# Designing a minibinder against a DUF4833 protein

The target is a DUF4833 domain-containing protein from Bacteroidota, possibly one domain of it. Its site combines a helical stretch rich in aromatic side chains, polar strands and loops, and a loop carrying an exposed tryptophan. No binder here has been made or assayed, so all structures and outcomes are predictions.

Target sequence: MIRTVLFFLVFLALRATPGQAQSTAATDVPALPNGRPAHYKTPPKTKNRLFFIQRNLNQNTIVYDAKLNADGSFQSDPIDAYWLRYGSTGERKELTWLQRTFAYGYNAKRDKKNGSYWVTLTAWDGRKIHLHKDSSGKPVATLTIDGKYARLDYIWVYADNSGTWPKVFHVDLHGTDMLTGRPVFERIKN

Starting binder, 64 residues: SQMEAHFNATTPDEAREILRVIQGFEPDDPVGKKILSKITDKEIMAFLPTLKKIARAKEEAKKQ

Co-folded model of the target and the binder:
Amino acid sequence: MIRTVLFFLVFLALRATPGQAQSTAATDVPALPNGRPAHYKTPPKTKNRLFFIQRNLNQNTIVYDAKLNADGSFQSDPIDAYWLRYGSTGERKELTWLQRTFAYGYNAKRDKKNGSYWVTLTAWDGRKIHLHKDSSGKPVATLTIDGKYARLDYIWVYADNSGTWPKVFHVDLHGTDMLTGRPVFERIKN
Amino acid sequence: SQMEAHFNATTPDEAREILRVIQGFEPDDPVGKKILSKITDKEIMAFLPTLKKIARAKEEAKKQ
Repeated sequence: MIRTVLFFLVFLALRATPGQAQSTAATDVPALPNGRPAHYKTPPKTKNRLFFIQRNLNQNTIVYDAKLNADGSFQSDPIDAYWLRYGSTGERKELTWLQRTFAYGYNAKRDKKNGSYWVTLTAWDGRKIHLHKDSSGKPVATLTIDGKYARLDYIWVYADNSGTWPKVFHVDLHGTDMLTGRPVFERIKN
Repeated sequence: SQMEAHFNATTPDEAREILRVIQGFEPDDPVGKKILSKITDKEIMAFLPTLKKIARAKEEAKKQ
């Protein structure tokens, strides 16, 4: 009982539950219930856009951009995470200390040999995200999605608000297979 | 600590405001208002010790 409340407050210590899902339509993104609705705005791509997070209970969107030096190397604090306030005027707003610390910040550990970073999100540390450059020198955030080496494009969080506390039912990882360029998708259920 | 003092809210409405900020709801968002109003005063005040514990852990990690 108390531990269920902690999951909502810490926002998403979700464990991946890799099930042997029904194999049908694994290569297509199936029309699963409670995915991201078409009316949610997709943030425009910026030069260094990595990914964004959207949630069914709030149209305010968190975006994550790489921070590069003039020479193309990552800055020591390598991600610029901020709001786009689509629940209001759509403007950029900085994360507060509370939001960074308890929800939408990250931890990044430098891989000195490669000039890259291993990143975990504050709200979700179930998978490490590799912040590095692709073959064209563009910053990219990669992780395993549905067993595939993928660029992370966005995360969709679905929470049910029928009870007293909102309960996160699932998190959808949306990405692009780094080898084939095809869409990849994984639903992580609580 | 100074970080823990952030969570010394004395009223349930102050505690709701902390949760609103963490979740990123606009103050006038009707979905956010409904969610926060459904949480009882006892439940919202019980949430603060958990935040204080997390804050202590983060401060200890910084000293490393």

Each round alters the working design, initially this binder, and is compared with it.

## Round 1: Val31Lys

Binder Val31, in helix 3, only grazes target Leu57. Does lysine do better?

It outperforms valine in silico and enters the working design. Lys31 rests against Leu57, probably because its longer chain spans the gap.

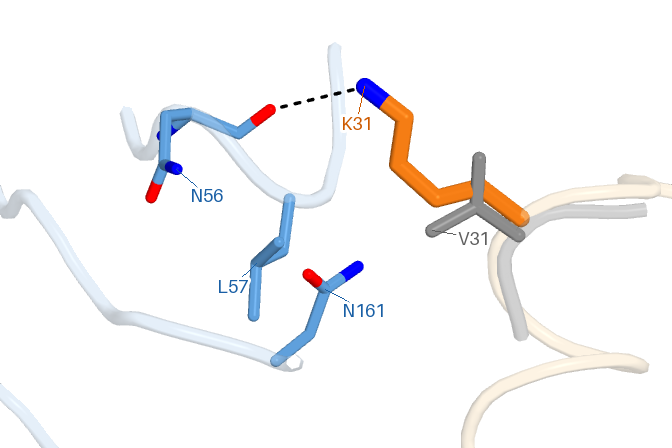
Val31Lys near target Asn56, Leu57 and Asn161, with the old side chain gray, the new orange and the target blue. In every panel, a dashed line is a polar contact in that particular model; some don't hold up in repeat predictions, and the text doesn't count them.

## Round 2: Gln23Leu, Gly24Asn, Pro49Lys

Binder Gln23, ending helix 2, touches target Phe8 and Leu9 and makes a backbone hydrogen bond to Arg55. Loop residue Gly24 bonds likewise to target Asn58 and Asn60, while Pro49 has no lasting contact. What do these replacements do?

Predicted affinity rises, and all three are kept. The backbone bonds survive, Asn24 adds packing against target Trp83, and Lys49 stays clear. The added packing may help, but no replacement is tested alone.

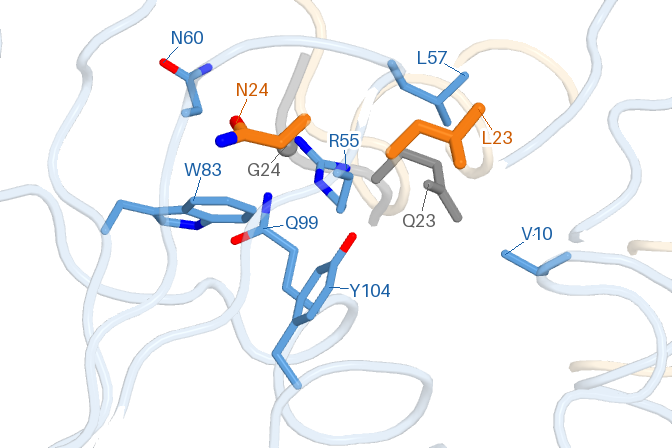
Gln23Leu and Gly24Asn near target Arg55, Asn60 and Trp83.

## Round 3: Lys31Arg

Binder Lys31 now lies against target Leu57 and hydrogen-bonds to the backbone of Asn56 and Leu57. How does arginine compare?

The modelled interface is about as good, so lysine stays. Arg31 leans on target Asn58 instead, suggesting that reach matters more than those particular bonds.

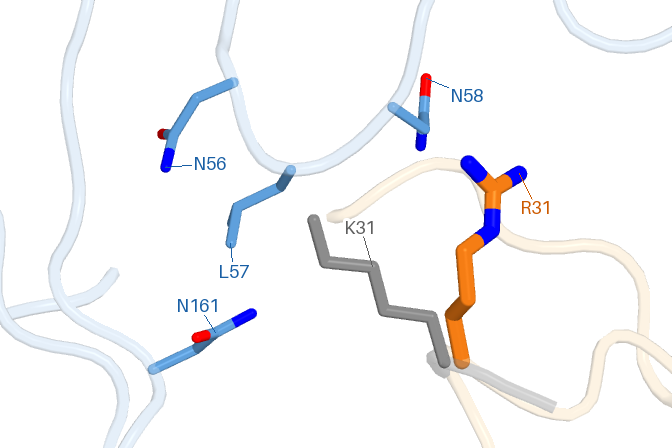
Lys31Arg near target Asn56, Leu57 and Asn58.

## Round 4: Val21His

In helix 2, binder Val21 touches target Thr96 and Leu98, and its backbone bonds to Gln99. What happens with a polar ring?

Predicted affinity holds level, and valine remains. His21 gains a hydrogen bond to Thr96, perhaps offset by binder Ile18 and Ile22 losing hydrophobic packing.

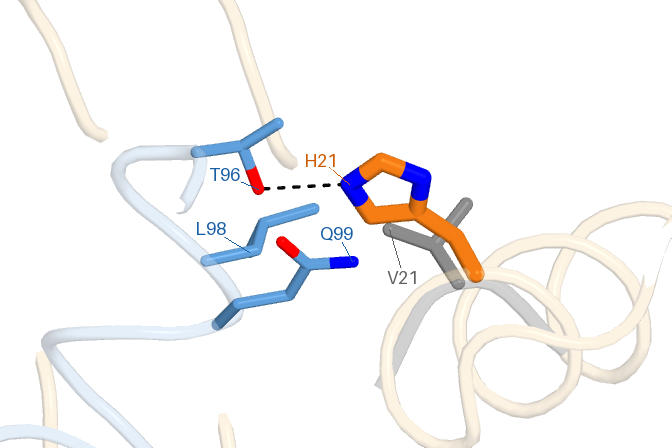
Val21His near target Thr96, Leu98 and Gln99.

## Round 5: Gln2Arg, Asn24Arg

Binder Gln2, in helix 1, lies against target Trp97, and Asn24 against Trp83. How do arginines fare here?

The modelled interface deteriorates sharply, and both are discarded. Arg24 makes new contacts, including a hydrogen bond to target Tyr104, but sits near target Arg55, while Arg2 approaches target Arg100. Repulsion at either spot could be responsible.

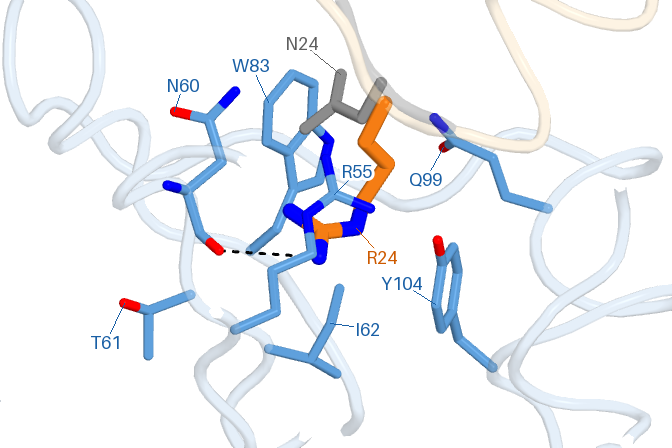
Asn24Arg near target Arg55, Trp83 and Tyr104.

## Round 6: Glu26Lys, Lys38Asn, Phe47Val

Binder Glu26 forms a salt bridge with target Arg85. Lys38 bonds to the backbone of target Asn161 and touches Thr164, while Phe47 contacts target Leu9 and Trp165. What follows from replacing all three?

The variant underperforms in silico and is dropped. Lys26 puts positive charge beside Arg85, Asn38 bonds to target Gly163 instead, and Val47 loses Leu9. Charge reversal is a plausible cause, though lost packing may contribute.

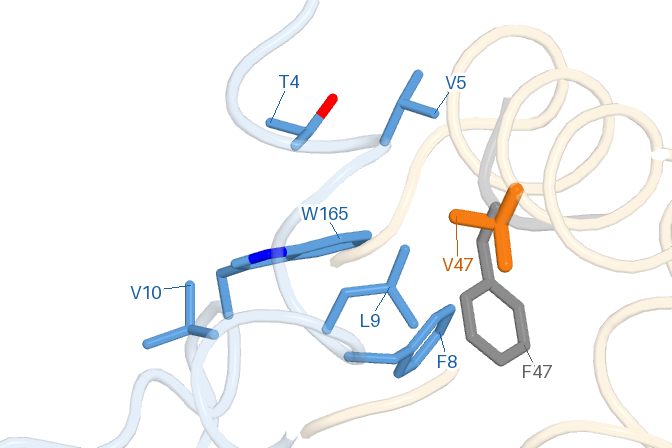
Phe47Val near target Leu9 and Trp165.

## Round 7: Met3Lys, His6Leu

In helix 1, binder Met3 just brushes target Trp97, and His6 meets Trp97 and Leu98. Do lysine and leucine suit this surface?

Predicted affinity rises greatly, and both join the working design. Lys3 lies against Trp97, Leu6 contacts Trp97 and target Phe102, and binder Gln2 gains hydrogen bonds to target Thr96 and the Trp97 backbone. Together they seem to seat the helix better, with leucine and lysine's hydrocarbon stem complementing the aromatic rings.

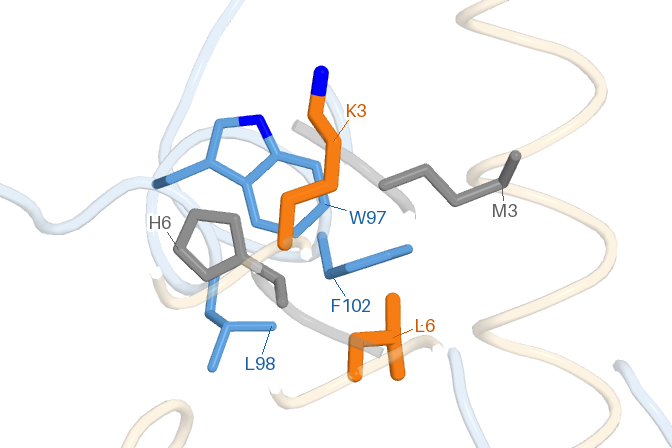
Met3Lys and His6Leu near target Trp97, Leu98 and Phe102.

## Round 8: Leu51Phe, Ile54Ala

Binder Leu51 and Ile54, in helix 4, both press on target Phe102. What if one grows while the other shrinks?

The pair underperforms badly in silico and is rejected. Phe51 still meets Phe102, but Ala54 hardly reaches it and binder Ile22 loses it. Packing around that ring appears disturbed, by either replacement or both.

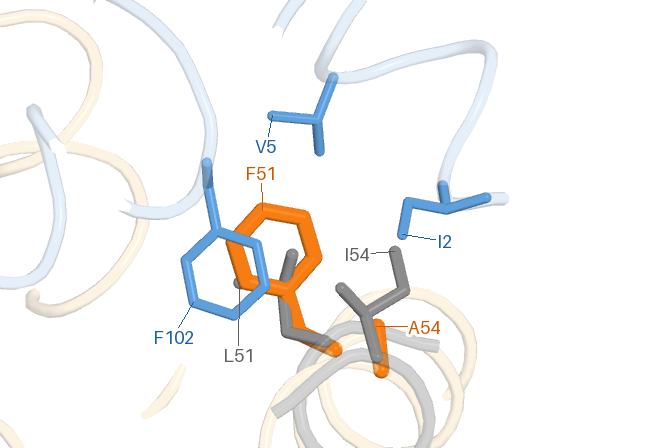
Leu51Phe and Ile54Ala near target Phe102.

## Round 9: Leu23Ile, Ile39Val

Binder Leu23 holds target Arg55 through its backbone. Ile39, in a loop, shares a backbone bond with target Thr164 and touches Trp165 and Pro166. Do these conservative replacements matter?

Predicted affinity scarcely moves, and neither is adopted. Both backbone bonds persist and Val39 still meets Trp165, so the lost Pro166 contact seems dispensable.

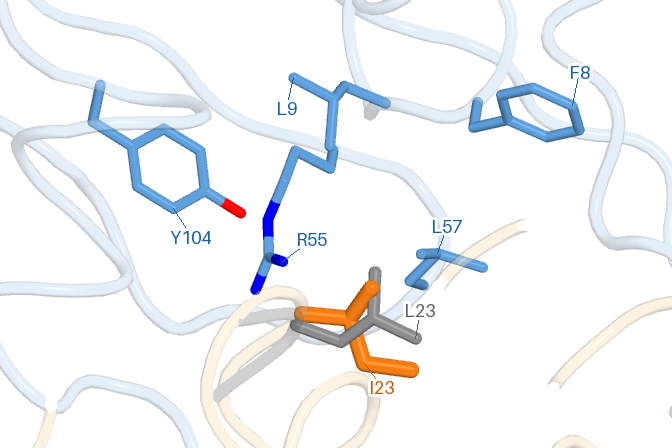
Leu23Ile near target Leu9, Arg55 and Leu57.

## Round 10: Leu23Asn, Lys53Glu, Lys58Ala

Binder Leu23 bonds to target Arg55, Lys53 has no persistent partner, and Lys58 rests on target Thr101. How does this combination perform?

Predicted affinity falls steeply, so the working design stands. Asn23 keeps its bond and adds contacts with target Phe11 and Asn58, Glu53 stays clear, and Ala58 leaves Thr101. Binder Ile22 loses its backbone bond to target Tyr104. These shifts do not clearly explain so large a fall.

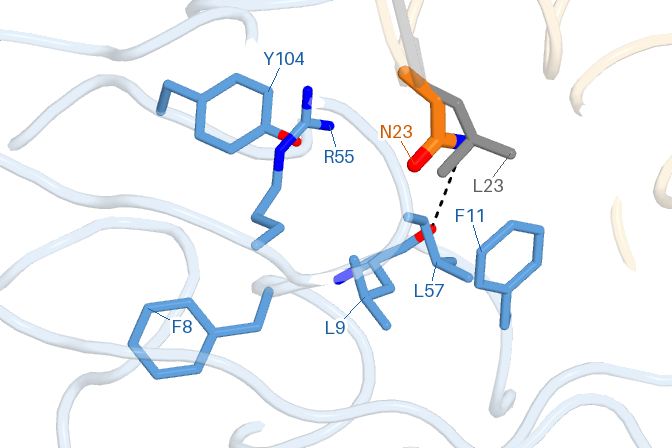
Leu23Asn near target Phe11, Arg55 and Tyr104.

## Round 11: Leu19Ala, Leu23Gly

In helix 2, binder Leu19 leans on target Trp165, and Leu23 bonds to Arg55. What does trimming both do?

The modelled interface deteriorates, and the leucines stay. Gly23 retains the backbone bond, but Ala19 no longer reaches Trp165 and binder Phe25 slips off target Leu57. Lost hydrophobic contact or glycine's flexibility may be the cause.

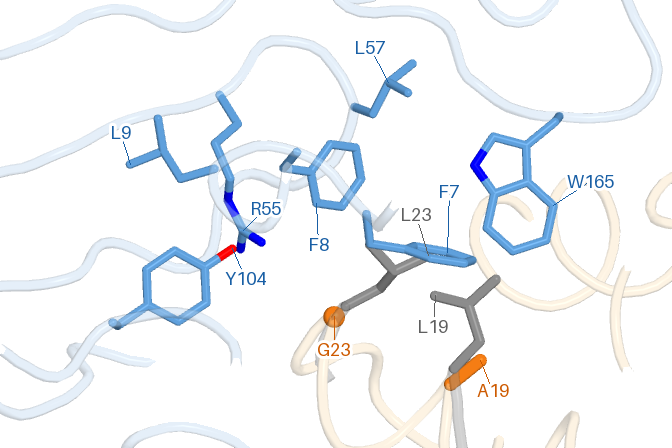
Leu19Ala and Leu23Gly near target Arg55, Leu57 and Trp165.

## Round 12: Ile22Gln, Ala55Gly

Binder Ile22 nestles against target Leu98 and Phe102, its backbone bonded to Tyr104. Ala55 skims target Trp97 and Phe102. How do glutamine and glycine compare?

They underperform heavily in silico and are set aside. Gln22 bonds to target Thr96 but gives up Phe102 and Tyr104. An amide probably suits this oily patch poorly, and Gly55 may also loosen helix 4.

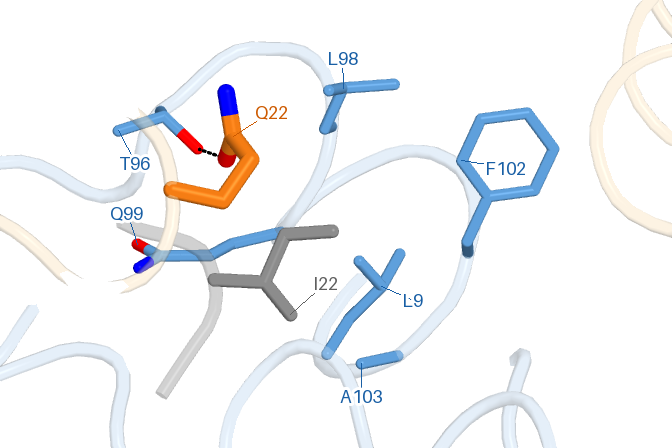
Ile22Gln near target Thr96, Leu98 and Phe102.

## Round 13: Gln2Phe, Leu51Ile

Binder Gln2 hydrogen-bonds to target Thr96 and the backbone of Trp97 and Leu98, while Leu51 touches target Phe102. What comes of these replacements?

Predicted affinity falls, and neither is kept. Phe2 still touches Thr96 and Leu98, but its ring cannot supply the amide's hydrogen bonds. That is the likelier cost, since Ile51 retains Phe102.

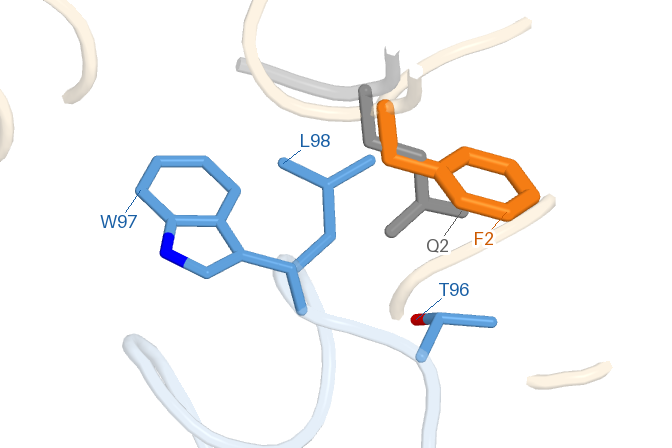
Gln2Phe near target Thr96, Trp97 and Leu98.

## Round 14: Lys38Gly

Binder Lys38, ending helix 3, bonds to the backbone of target Asn161 and Gly163. Is its side chain needed?

Glycine performs about equally in silico, though lysine is retained. The bonds vanish, while binder Lys34 moves against Gly163. Exposed hydrogen bonds compete with water, so these may be worth little.

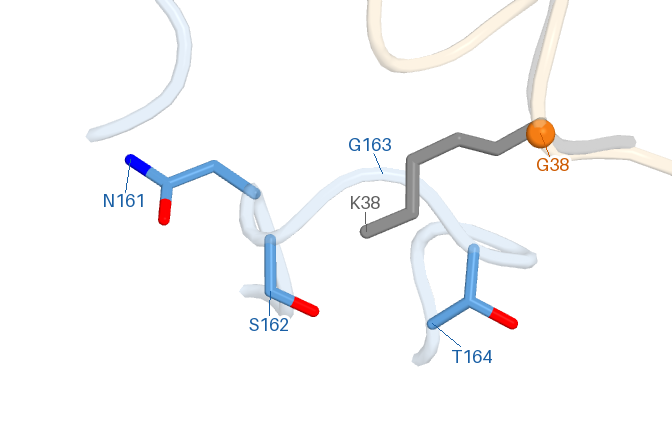
Lys38Gly near target Asn161, Gly163 and Thr164.

## Round 15: Leu19Glu, Ile39Leu

Binder Leu19 and Ile39 both contact target Trp165. What happens with glutamate and leucine there?

The modelled interface deteriorates severely, and the pair is rejected. The variant cannot be placed reliably on the target, so its contacts are unknown. Burying a charge against tryptophan is a plausible penalty, but Leu39 cannot be cleared.

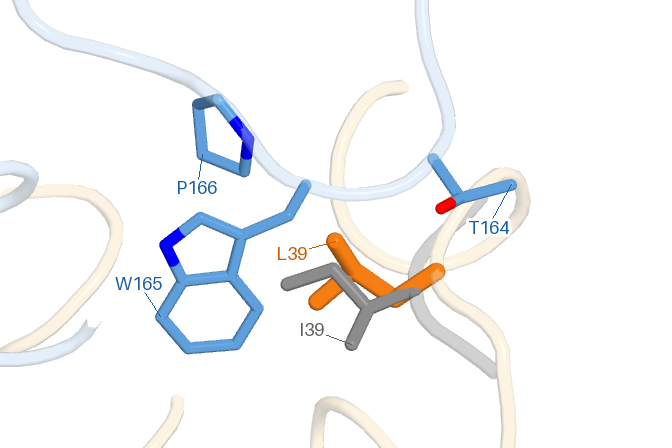
Ile39Leu near target Thr164, Trp165 and Pro166, with the variant laid onto the earlier design's pose.

## Round 16: Leu23Phe, Ile54Asp

Binder Leu23 bonds to target Arg55, and Ile54 touches target Phe102. How do a ring and an acid fare?

Predicted affinity is essentially unchanged, and the working design stays. Phe23 adds packing with target Leu9, Leu57 and Pro166, while Asp54 only skims Phe102. A gain may cancel a loss, or position 54 may simply be tolerant.

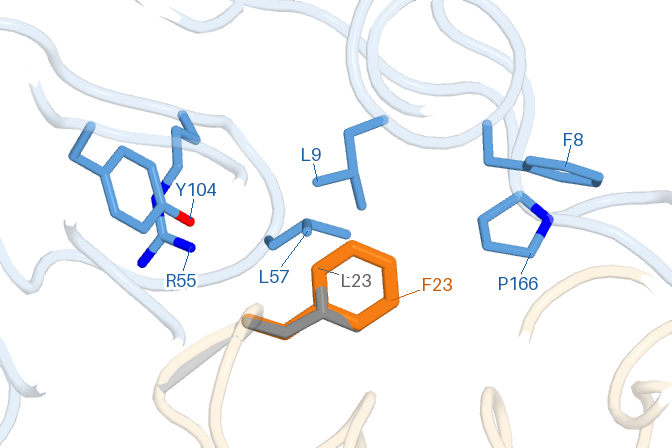
Leu23Phe near target Leu9, Leu57 and Pro166.

## The final design

The best design comes from round 7 and carries Met3Lys, His6Leu, Gln23Leu, Gly24Asn, Val31Lys and Pro49Lys. It far outperforms the start in silico, with a confidently predicted interface.

Final sequence: SQKEALFNATTPDEAREILRVILNFEPDDPKGKKILSKITDKEIMAFLKTLKKIARAKEEAKKQ

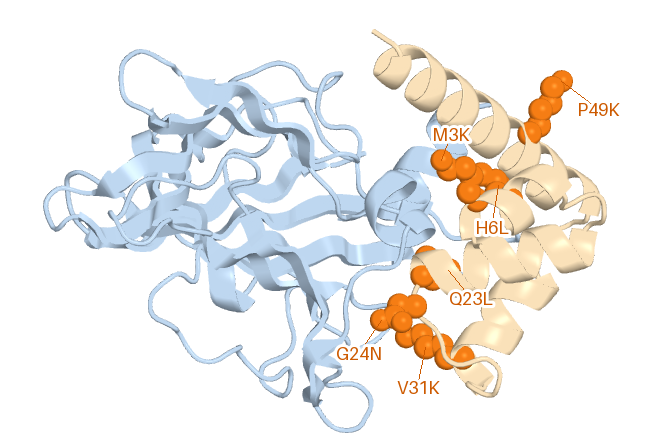
The whole final complex, with the target pale blue, the binder pale orange and side chains that differ from the start as orange spheres.

## What this target wants

The predictions favor hydrophobic cover on two patches. Binder Leu6, Ile22 and Leu51, with the stem of Lys3, cover target Trp97, Leu98 and Phe102. Binder Leu19, Ile39, Ile44 and Phe47 surround target Trp165.

Between the patches, they favor backbone bonds from binder positions 22 to 24, a hydrophobic residue at 23, a modest neutral one at 24, and an acid at 26 facing target Arg85. Position 2 suits a hydrogen-bonding amide and position 31 a long side chain such as lysine or arginine. Positions 21 and 38 appear more forgiving.

The predictions disfavor positive charge near target Arg55, Arg85 or Arg100, small or charged residues at binder position 19, and a polar residue at 22. These cautions remain inferences, since each comes from replacements made in combination.